A binder for this site on the (S)-ureidoglycine aminohydrolase cupin domain-containing protein from Pseudomonadota faces a mixed surface. Nonpolar side chains, which gain from burial, lie beside loops whose carboxylates and backbone groups need hydrogen-bond partners if they are to give up water. Here a nanobody meets that surface, and each trial edits the incumbent, the best design so far. All structures and outcomes are computed predictions, with none measured.

Target: MAIKKFGTYKAPNVAPITEDLDWWTPVEGKPTMKTWIENATADGQYLTGYWEATPGSYRVTYGVDEFIHMFEGKVTLTADGEAPQHFQAGDTFQIEKGWTGIWKTEETVRKCFAIRVS

Starting nanobody: EVQLVESGGGLVQPGGSLRLSCAASGFTFSKHLMSWVRQAPGKGLEWVSYISGSGGAINYADSVKGRFTISRDNSKNTLYLQMNSLRAEDTASYYCARFIFFYDPFGVWGQGTLVTVSS

Modelled complex:
């Protein structure tokens, strides 16, 4: 299939994964997340979809590059040893492989993502 | 120590069926999304299916959709793959994995179980 149409971030085409992703560790508050993988290439190297997280903090180390566009919410990203960076609804940014730090969800985040593993 | 042990592979004719099992130990099985991946001879890895820890989210690669069924029994720490209507292109070593293969440099894989579909 040459073109795949996703659902919307409010009505994805797939059921969500409701467990925290294994590489995210809660460290403050009681955050939760949901992940919708709308598409994955057969080799598992390129994944696209939607993600939601409630307020609280996770420690995370990125082993992938991730493109992000935020539809809703506020987040503070603090790399180890660096000043915090703030993002909010409407922002687009990329987190590169090797980034390690704290993902603090300040207001419930809803985003789309694209992940390239290698 | 985390261990994943696959079983149930073998030689089967096209159109046949096999049921693979994966016994898990050393972690809280019910809290983890589990996957089946496969590697055909001389090829790269291909994801086949995943199932969330609760079983509420299930998905399949297009190449197996409608023919394969993933399931889990959290009381027995066991993951299953029912493979029906097998085709020659399904020939591969099949591995169970915790679902983090796109980001798990320390992910645990079993030794795999070989499925050969041959007429």
């Amino acid at each position: 299939m040459a073109i795949k149409k996703f659902g919307t971030y409010k009505a994805p085409n797939v059921a969500p994964i409701t467990e925290d992703l294994d590489w995210w560790t809660p460290v403050e508050g009681k955050p939760t997340m949901k992940t919708w993988i709308e598409n994955a290439t057969a080799d598992g190297q390129y994944l696209t979809g939607y993600w939601e997280a409630t307020p609280g903090s996770y420690r995370v180390t990125y082993g992938v590059d991730e493109f992000i566009h935020m539809f809703e919410g506020k987040v503070t990203l603090t790399a180890d040893g660096e000043a915090p960076q703030h993002f909010q609804a409407g922002d687009t940014f990329q987190i590169e492989k090797g980034w390690t730090g704290i993902w603090k969800t300040e207001e419930t985040v809803r985003k789309c993502f694209a992940i390239r593993v290698s | 120590e985390v261990q994943l042990v696959e079983s149930g592979g073998g030689l089967v004719q096209p159109g046949g069926s096999l049921r693979l099992s994966c016994a898990a130990s050393g972690f809280t099985f019910s809290k983890h999304l589990m996957s089946w991946v496969r590697q055909a001879p001389g090829k790269g890895l291909e994801w086949v299916s995943y199932i969330s820890g609760s079983g509420g989210a299930i998905n399949y690669a297009d190449s197996v959709k409608g023919r394969f069924t993933i399931s889990r029994d959290n009381s027995k720490n066991t993951l299953y793959l029912q493979m029906n209507s097998l085709r020659a292109e399904d020939t591969a070593s099949y591995y169970c994995a915790r679902f983090i293969f796109f980001y798990d440099p320390f992910g645990v894989w079993g030794q795999g179980t070989l499925v050969t579909v041959s007429s």

Numbering runs sequentially along each chain and follows no antibody scheme.

The first trial, Y50R, replaces a CDR2 tyrosine that rests against the target's Ile17 and Ile37. The variant is annotated as strongly affinity-lowering in the prediction. No reliable binding pose emerges, plausibly because a charged guanidinium group is a poor neighbor for isoleucines.

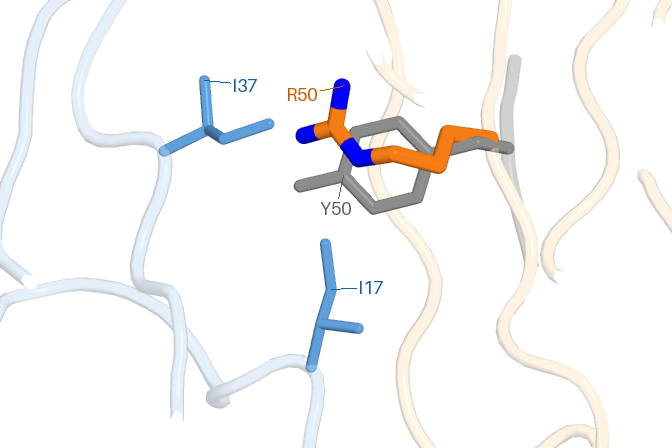
Y50R beside the target's Ile17 and Ile37, with the old side chain gray, the new one orange and target residues blue. In every panel, a dashed line is a polar contact in that particular model; the description keeps to bonds found in a majority of the models.

L33D and Y50D together replace the binder's Leu33, which contacts the target's Ile17, and the same tyrosine. The pair is predicted to disfavor complex formation heavily. The model cannot place this variant with confidence. Burying carboxylates against hydrocarbon is probably costly, though the share of each edit is unknown.

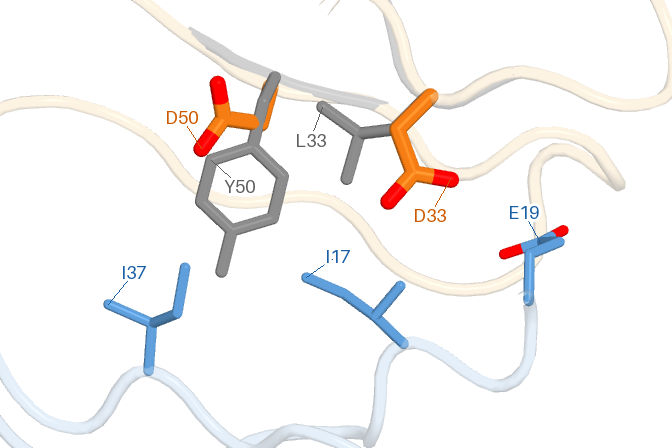
L33D and Y50D, laid onto the earlier pose, with the target's Ile17, Glu19 and Ile37.

N59I alters a CDR2 asparagine that only grazes the target's Val14 and Ile37. It greatly weakens predicted binding. The isoleucine does settle against Ile37, and the binder's Ser54 gains a hydrogen bond to the target's Glu19, while the binder's Tyr103 loses one to the target's Thr61 backbone. These changes do not readily explain so large a drop.

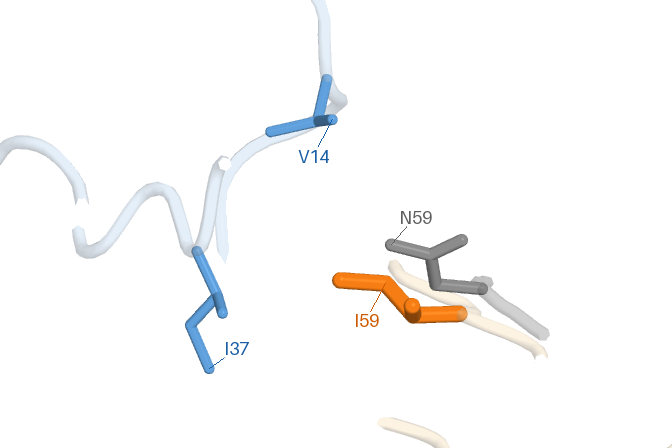
N59I with the target's Val14 and Ile37.

The next trial combines G53N and Y103F. The binder's Gly53 hydrogen-bonds through its backbone to the target's Glu19; Tyr103, in CDR3, touches the target's Trp23, Tyr62, Gly63 and Val64 and bonds to the Thr61 backbone. Computed affinity falls sharply. Asn53 leans on Glu19 without the backbone bond, Phe103 meets Trp23, Val64 and Ile115, and the binder's framework Trp47 loses a bond to the target's Thr41 backbone. Either edit could be responsible.

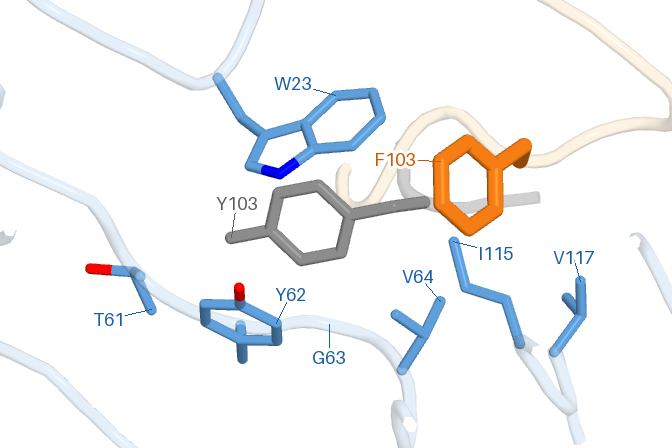
Y103F with the target's Trp23, Thr61, Tyr62, Gly63, Val64 and Ile115.

G53F changes only the glycine that bonds to the target's Glu19. The model suggests that it strongly disfavors complex formation. The ring lies against Glu19 and the backbone bond disappears, although the binder's Ser54 gains a bond to that glutamate. This spot may lack room for a side chain, or need a backbone conformation that glycine adopts most easily.

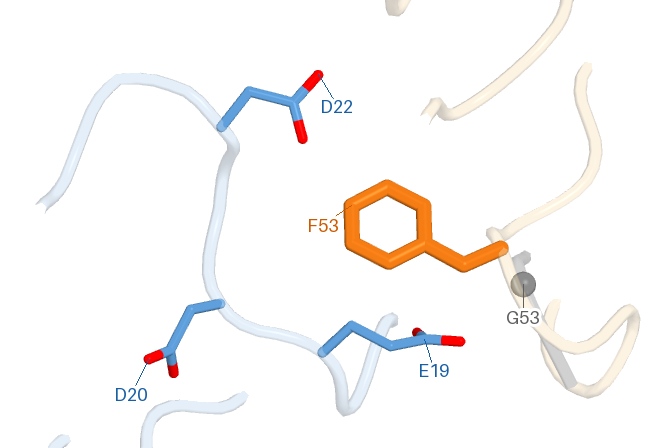
G53F with the target's Glu19, Asp20 and Asp22.

Y103S removes the ring that contacts the target's Trp23 and Tyr62 through Val64. It has essentially no effect on predicted binding. The serine merely brushes the target's Val117, and the binder's Trp47 loses contacts with the target's Ala40, Thr41 and Ala42. The contacts do not explain this tolerance, which suggests that Tyr103 contributes little at this stage. The incumbent stays.

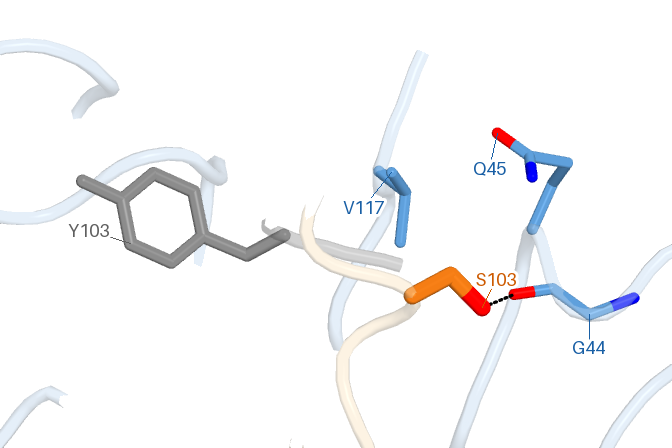
Y103S, with the old binder laid onto the new pose, near the target's Gly44, Gln45 and Val117.

A57E and I100L alter the binder's Ala57, which sits against the target's Ala15 and Ile17, and Ile100, which has no steady partner. The variant is predicted to be severely affinity-lowering. No dependable pose is found. A long, charged side chain in a small nonpolar space is a plausible cause, but the leucine cannot be excluded.

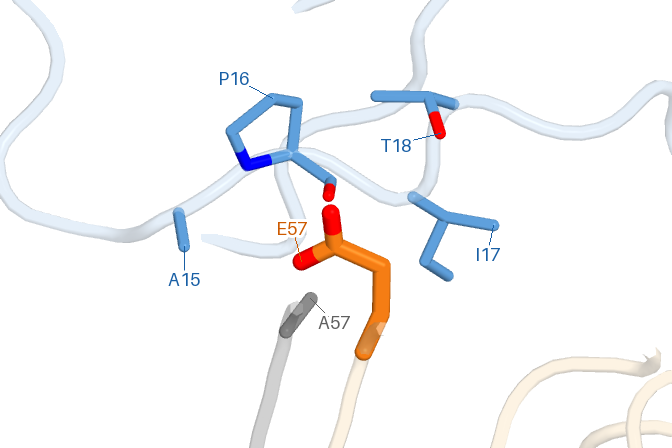
A57E with the target's Ala15, Pro16, Ile17 and Thr18.

R98D and I100Y both fall in CDR3, where Arg98 just reaches the target's Asp22 and Ile100 still lacks a lasting contact. The pair is predicted to favor complex formation, and both edits enter the incumbent. Asp98 makes no steady contact, but Tyr100 lies against the target's Leu21, Trp23 and Ile37. The binder's Phe99 and Tyr103 now reach the target's Leu47, and Tyr103 trades its bond to the target's Thr61 backbone for one to Gly44. The binder's Tyr50 loses touch with the target's Ile17. An aromatic ring covering a nonpolar patch is an attractive explanation, yet the charge reversal may also help by reshaping CDR3.

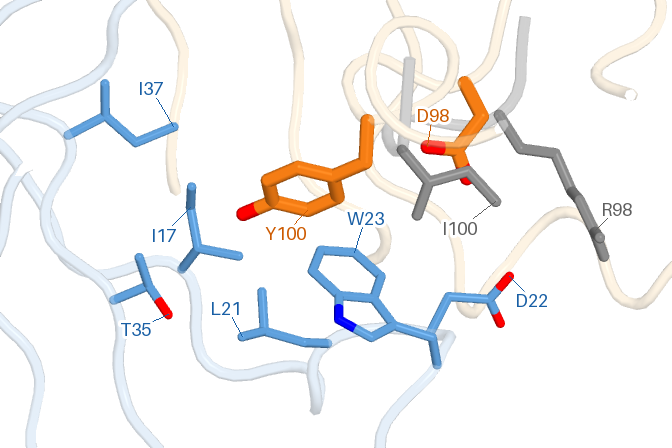
I100Y and R98D with the target's Leu21, Asp22, Trp23 and Ile37.

H32Y and G53H replace a CDR1 histidine lying against the target's Asp22 and the glycine bonded to Glu19. Together they greatly weaken modelled binding. Tyr32 keeps the Asp22 contact, and His53 hydrogen-bonds to both carboxylates. However, the glycine's backbone bond is gone, as are the bonds from the binder's Trp47 and Tyr103 to the target's Thr41 and Gly44. The new bonds may come at the price of the wider fit, though the edits cannot be judged separately.

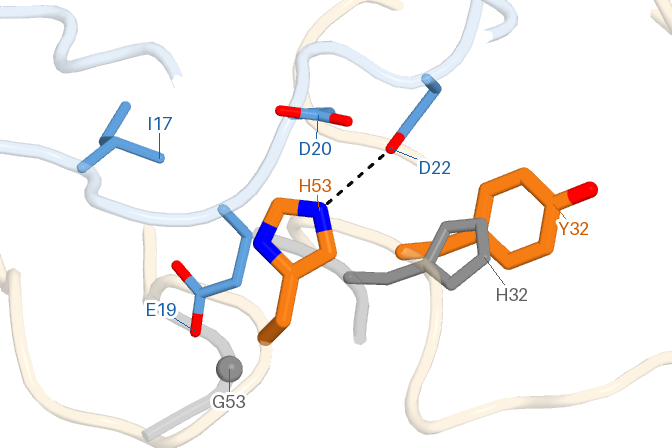
G53H and H32Y with the target's Ile17, Glu19, Asp20 and Asp22.

S52H enlarges a CDR2 serine in glancing contact with the target's Ile17 and Glu19. The prediction marks it as strongly affinity-lowering. The complex has no well-defined pose, probably because an imidazole ring crowds the close approach of CDR2 to this target loop.

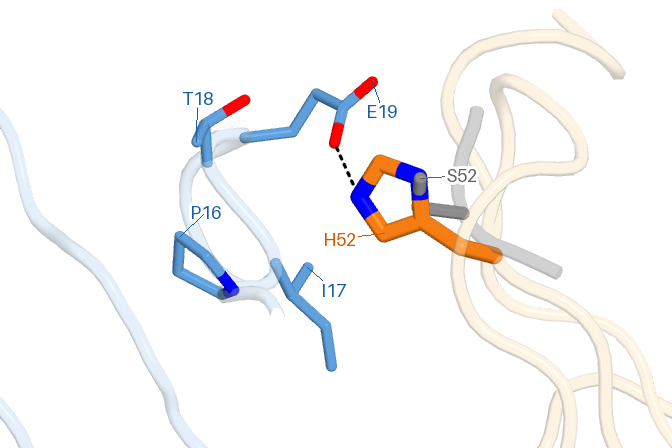
S52H with the target's Pro16, Ile17, Thr18 and Glu19.

F102Q and Y103M replace adjacent CDR3 rings. Phe102 touches the target's Val117, while Tyr103 contacts Leu47, Val64, Ile115 and Val117 and bonds to the Gly44 backbone. The pair likely leaves predicted complex formation about unchanged, and is not adopted. Gln102 keeps Val117 and hydrogen-bonds to the target's Gln45; Met103 retains the nonpolar contacts and adds Trp23. A flexible thioether seems able to stand in for the ring, although a gain at one position could mask a loss at the other.

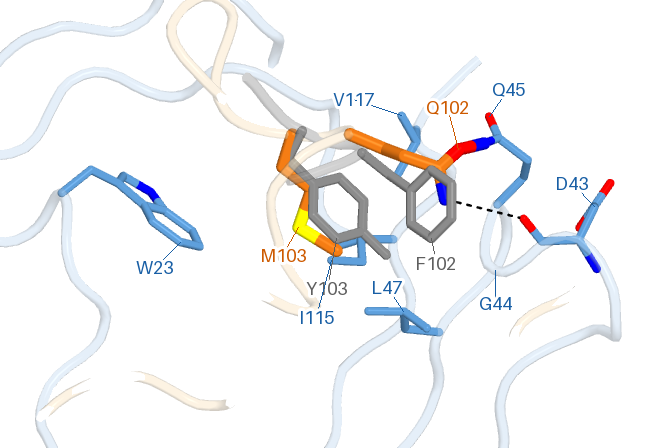
Y103M and F102Q with the target's Trp23, Gln45, Leu47, Ile115 and Val117.

F102H changes only the phenylalanine that touches the target's Val117. It improves predicted binding and joins the incumbent. His102 keeps Val117, adds contact with the target's Gln45 and hydrogen-bonds to the Asp43 backbone, while the binder's Ser52 settles against the target's Ile17. Imidazole probably suits this border between nonpolar and polar surface because it offers both a flat face and hydrogen-bonding nitrogens.

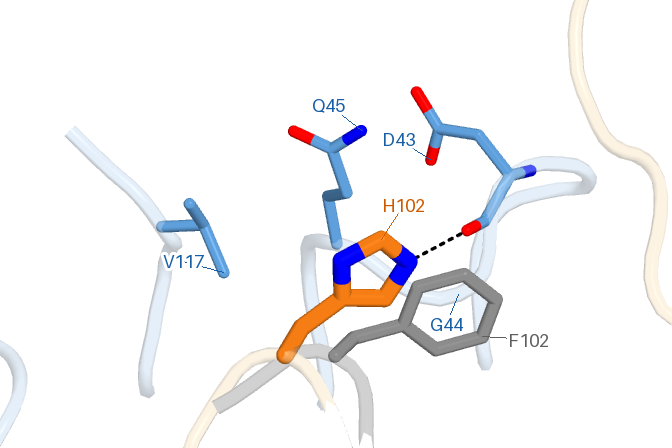
F102H with the target's Asp43, Gly44, Gln45 and Val117.

G56T adds a side chain to a CDR2 glycine that skims the target's Ala15. The variant is annotated as affinity-preserving in the model, and the incumbent stands. Thr56 only brushes Ala15 and Pro16, so it presumably sits at the rim, with room to spare and little to bury.

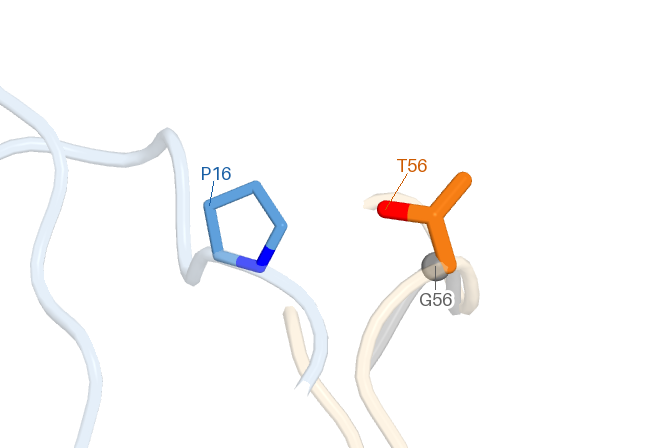
G56T with the target's Pro16.

D104P replaces a CDR3 aspartate that touches the target's Trp23 and lies near the like-charged Asp22. It is expected to disfavor complex formation strongly. The proline makes no steady contact, and the binder's Tyr103 loses its bonds to the target's Gly44 and Gln45 backbone. Proline's constrained backbone may distort CDR3, outweighing any relief from charge repulsion.

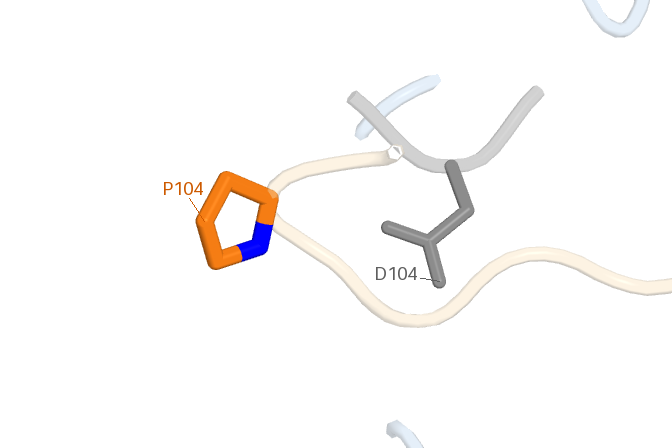
D104P, with the old binder laid onto the new pose and no target residue near enough to be drawn.

Y50F removes the hydroxyl from a binder tyrosine that now only grazes the target's Ile37. It greatly weakens computed binding. Phe50 sits more firmly against Ile37, but the binder's Tyr100 loses the target's Ile37 and Leu47, and Tyr103 loses its bond to the target's Gln45 backbone. Since arginine also fares badly here, tyrosine may be needed to support the arrangement of neighboring residues. The contacts do not reveal what its hydroxyl does.

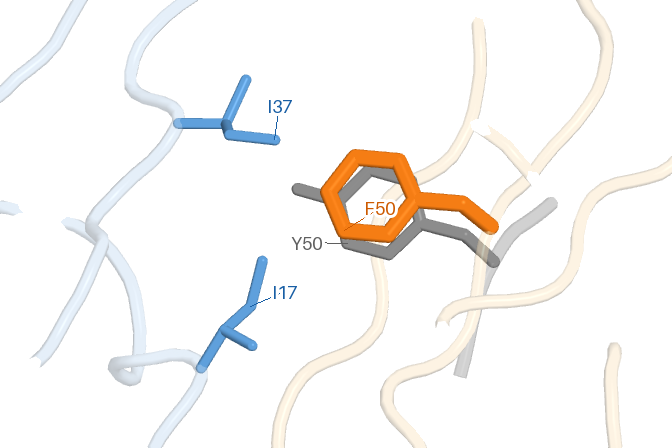
Y50F with the target's Ile17 and Ile37.

A57V and F99L alter the binder's Ala57, against the target's Ala15 and Ile17, and Phe99, against Ile37 and Leu47. Predicted affinity drops steeply. No trustworthy pose results, although both edits stay nonpolar. Valine may overfill one space, or leucine underfill the other. Both variants that enlarge Ala57 fare badly, which hints at a size limit, but each carries a second edit.

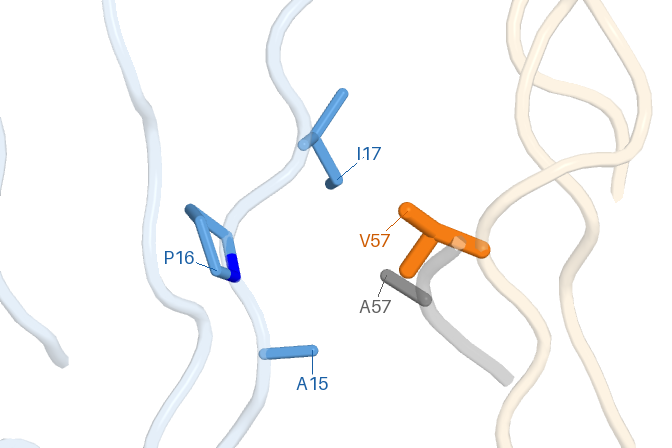
A57V with the target's Ala15, Pro16 and Ile17.

L33Y and S52M enlarge two binder residues that both contact the target's Ile17. The model indicates that the pair heavily disfavors complex formation. Its placement on the target is uncertain. Crowding around Ile17 would agree with the S52H result, though the tyrosine may contribute too.

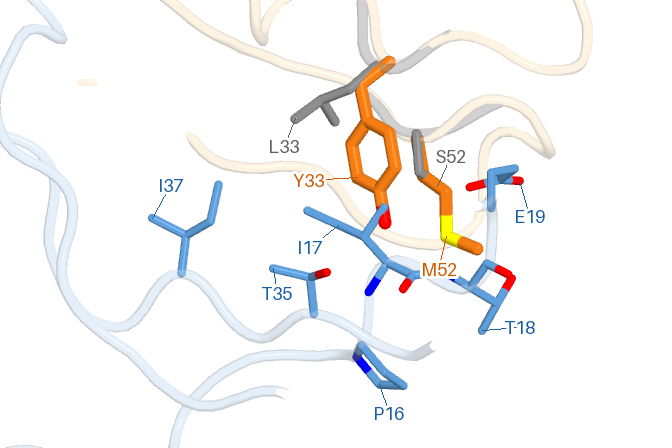
L33Y and S52M, laid onto the earlier pose, with the target's Ile17, Glu19, Thr35 and Ile37.

G53R puts a positive charge at the glycine whose backbone bonds to the target's Glu19. It severely weakens predicted binding. No convincing pose forms, despite the acidic neighborhood. As with phenylalanine, the likely obstacle is space or backbone geometry, which a complementary charge does not overcome.

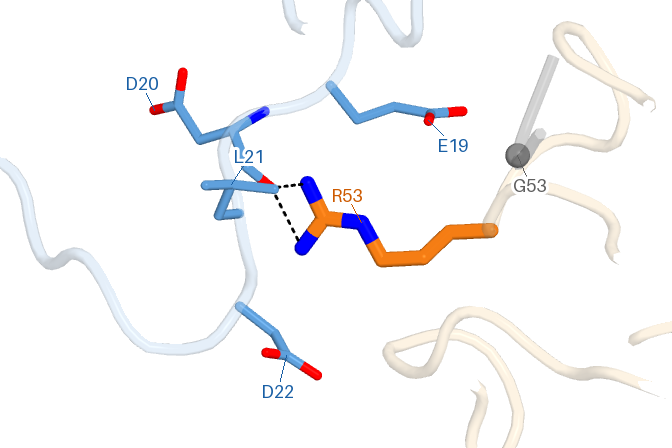
G53R with the target's Glu19, Asp20, Leu21 and Asp22.

The best design overall carries R98D, I100Y and F102H. It has a confidently modelled interface and is predicted to bind far better than the starting nanobody.

Final nanobody: EVQLVESGGGLVQPGGSLRLSCAASGFTFSKHLMSWVRQAPGKGLEWVSYISGSGGAINYADSVKGRFTISRDNSKNTLYLQMNSLRAEDTASYYCADFYFHYDPFGVWGQGTLVTVSS

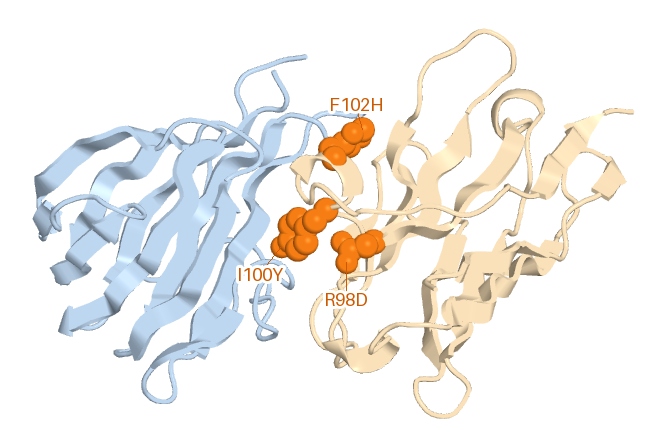
The final complex, with the target pale blue, the binder pale orange and the side chains that differ from the start as orange spheres.

The predictions favor a binder that covers the target's nonpolar surface with CDR3 rings. Phe99 meets the target's Ile37 and Leu47, and Tyr100, introduced together with Asp98, spans Leu21, Trp23, Ile37 and Leu47. At the edge, a polar ring at binder position 102 touches the target's Val117 and bonds to the Asp43 backbone. The binder's Tyr103 contacts the target's Trp23, Leu47, Val64, Ile115 and Val117 and bonds to the backbone from Gly44 to Tyr46, although this position tolerates substitution in earlier designs. Framework Trp47 lies along the target's Ala40 to Ala42.

Along the target loop from Ala15 to Asp22, the predictions favor a close fit with mostly small side chains. The binder's Leu33, Ser52 and Ala57 surround Ile17, its Gly53 and Ser54 bond to Glu19, and its His32 bonds to Asp22. Tyr50 and Asn59 are best kept despite their slight direct contact. The changes to avoid are any of the tested side chains at position 53, bulk at 52 and probably 57, charge beside the target's Ile17 and Ile37, and proline at 104.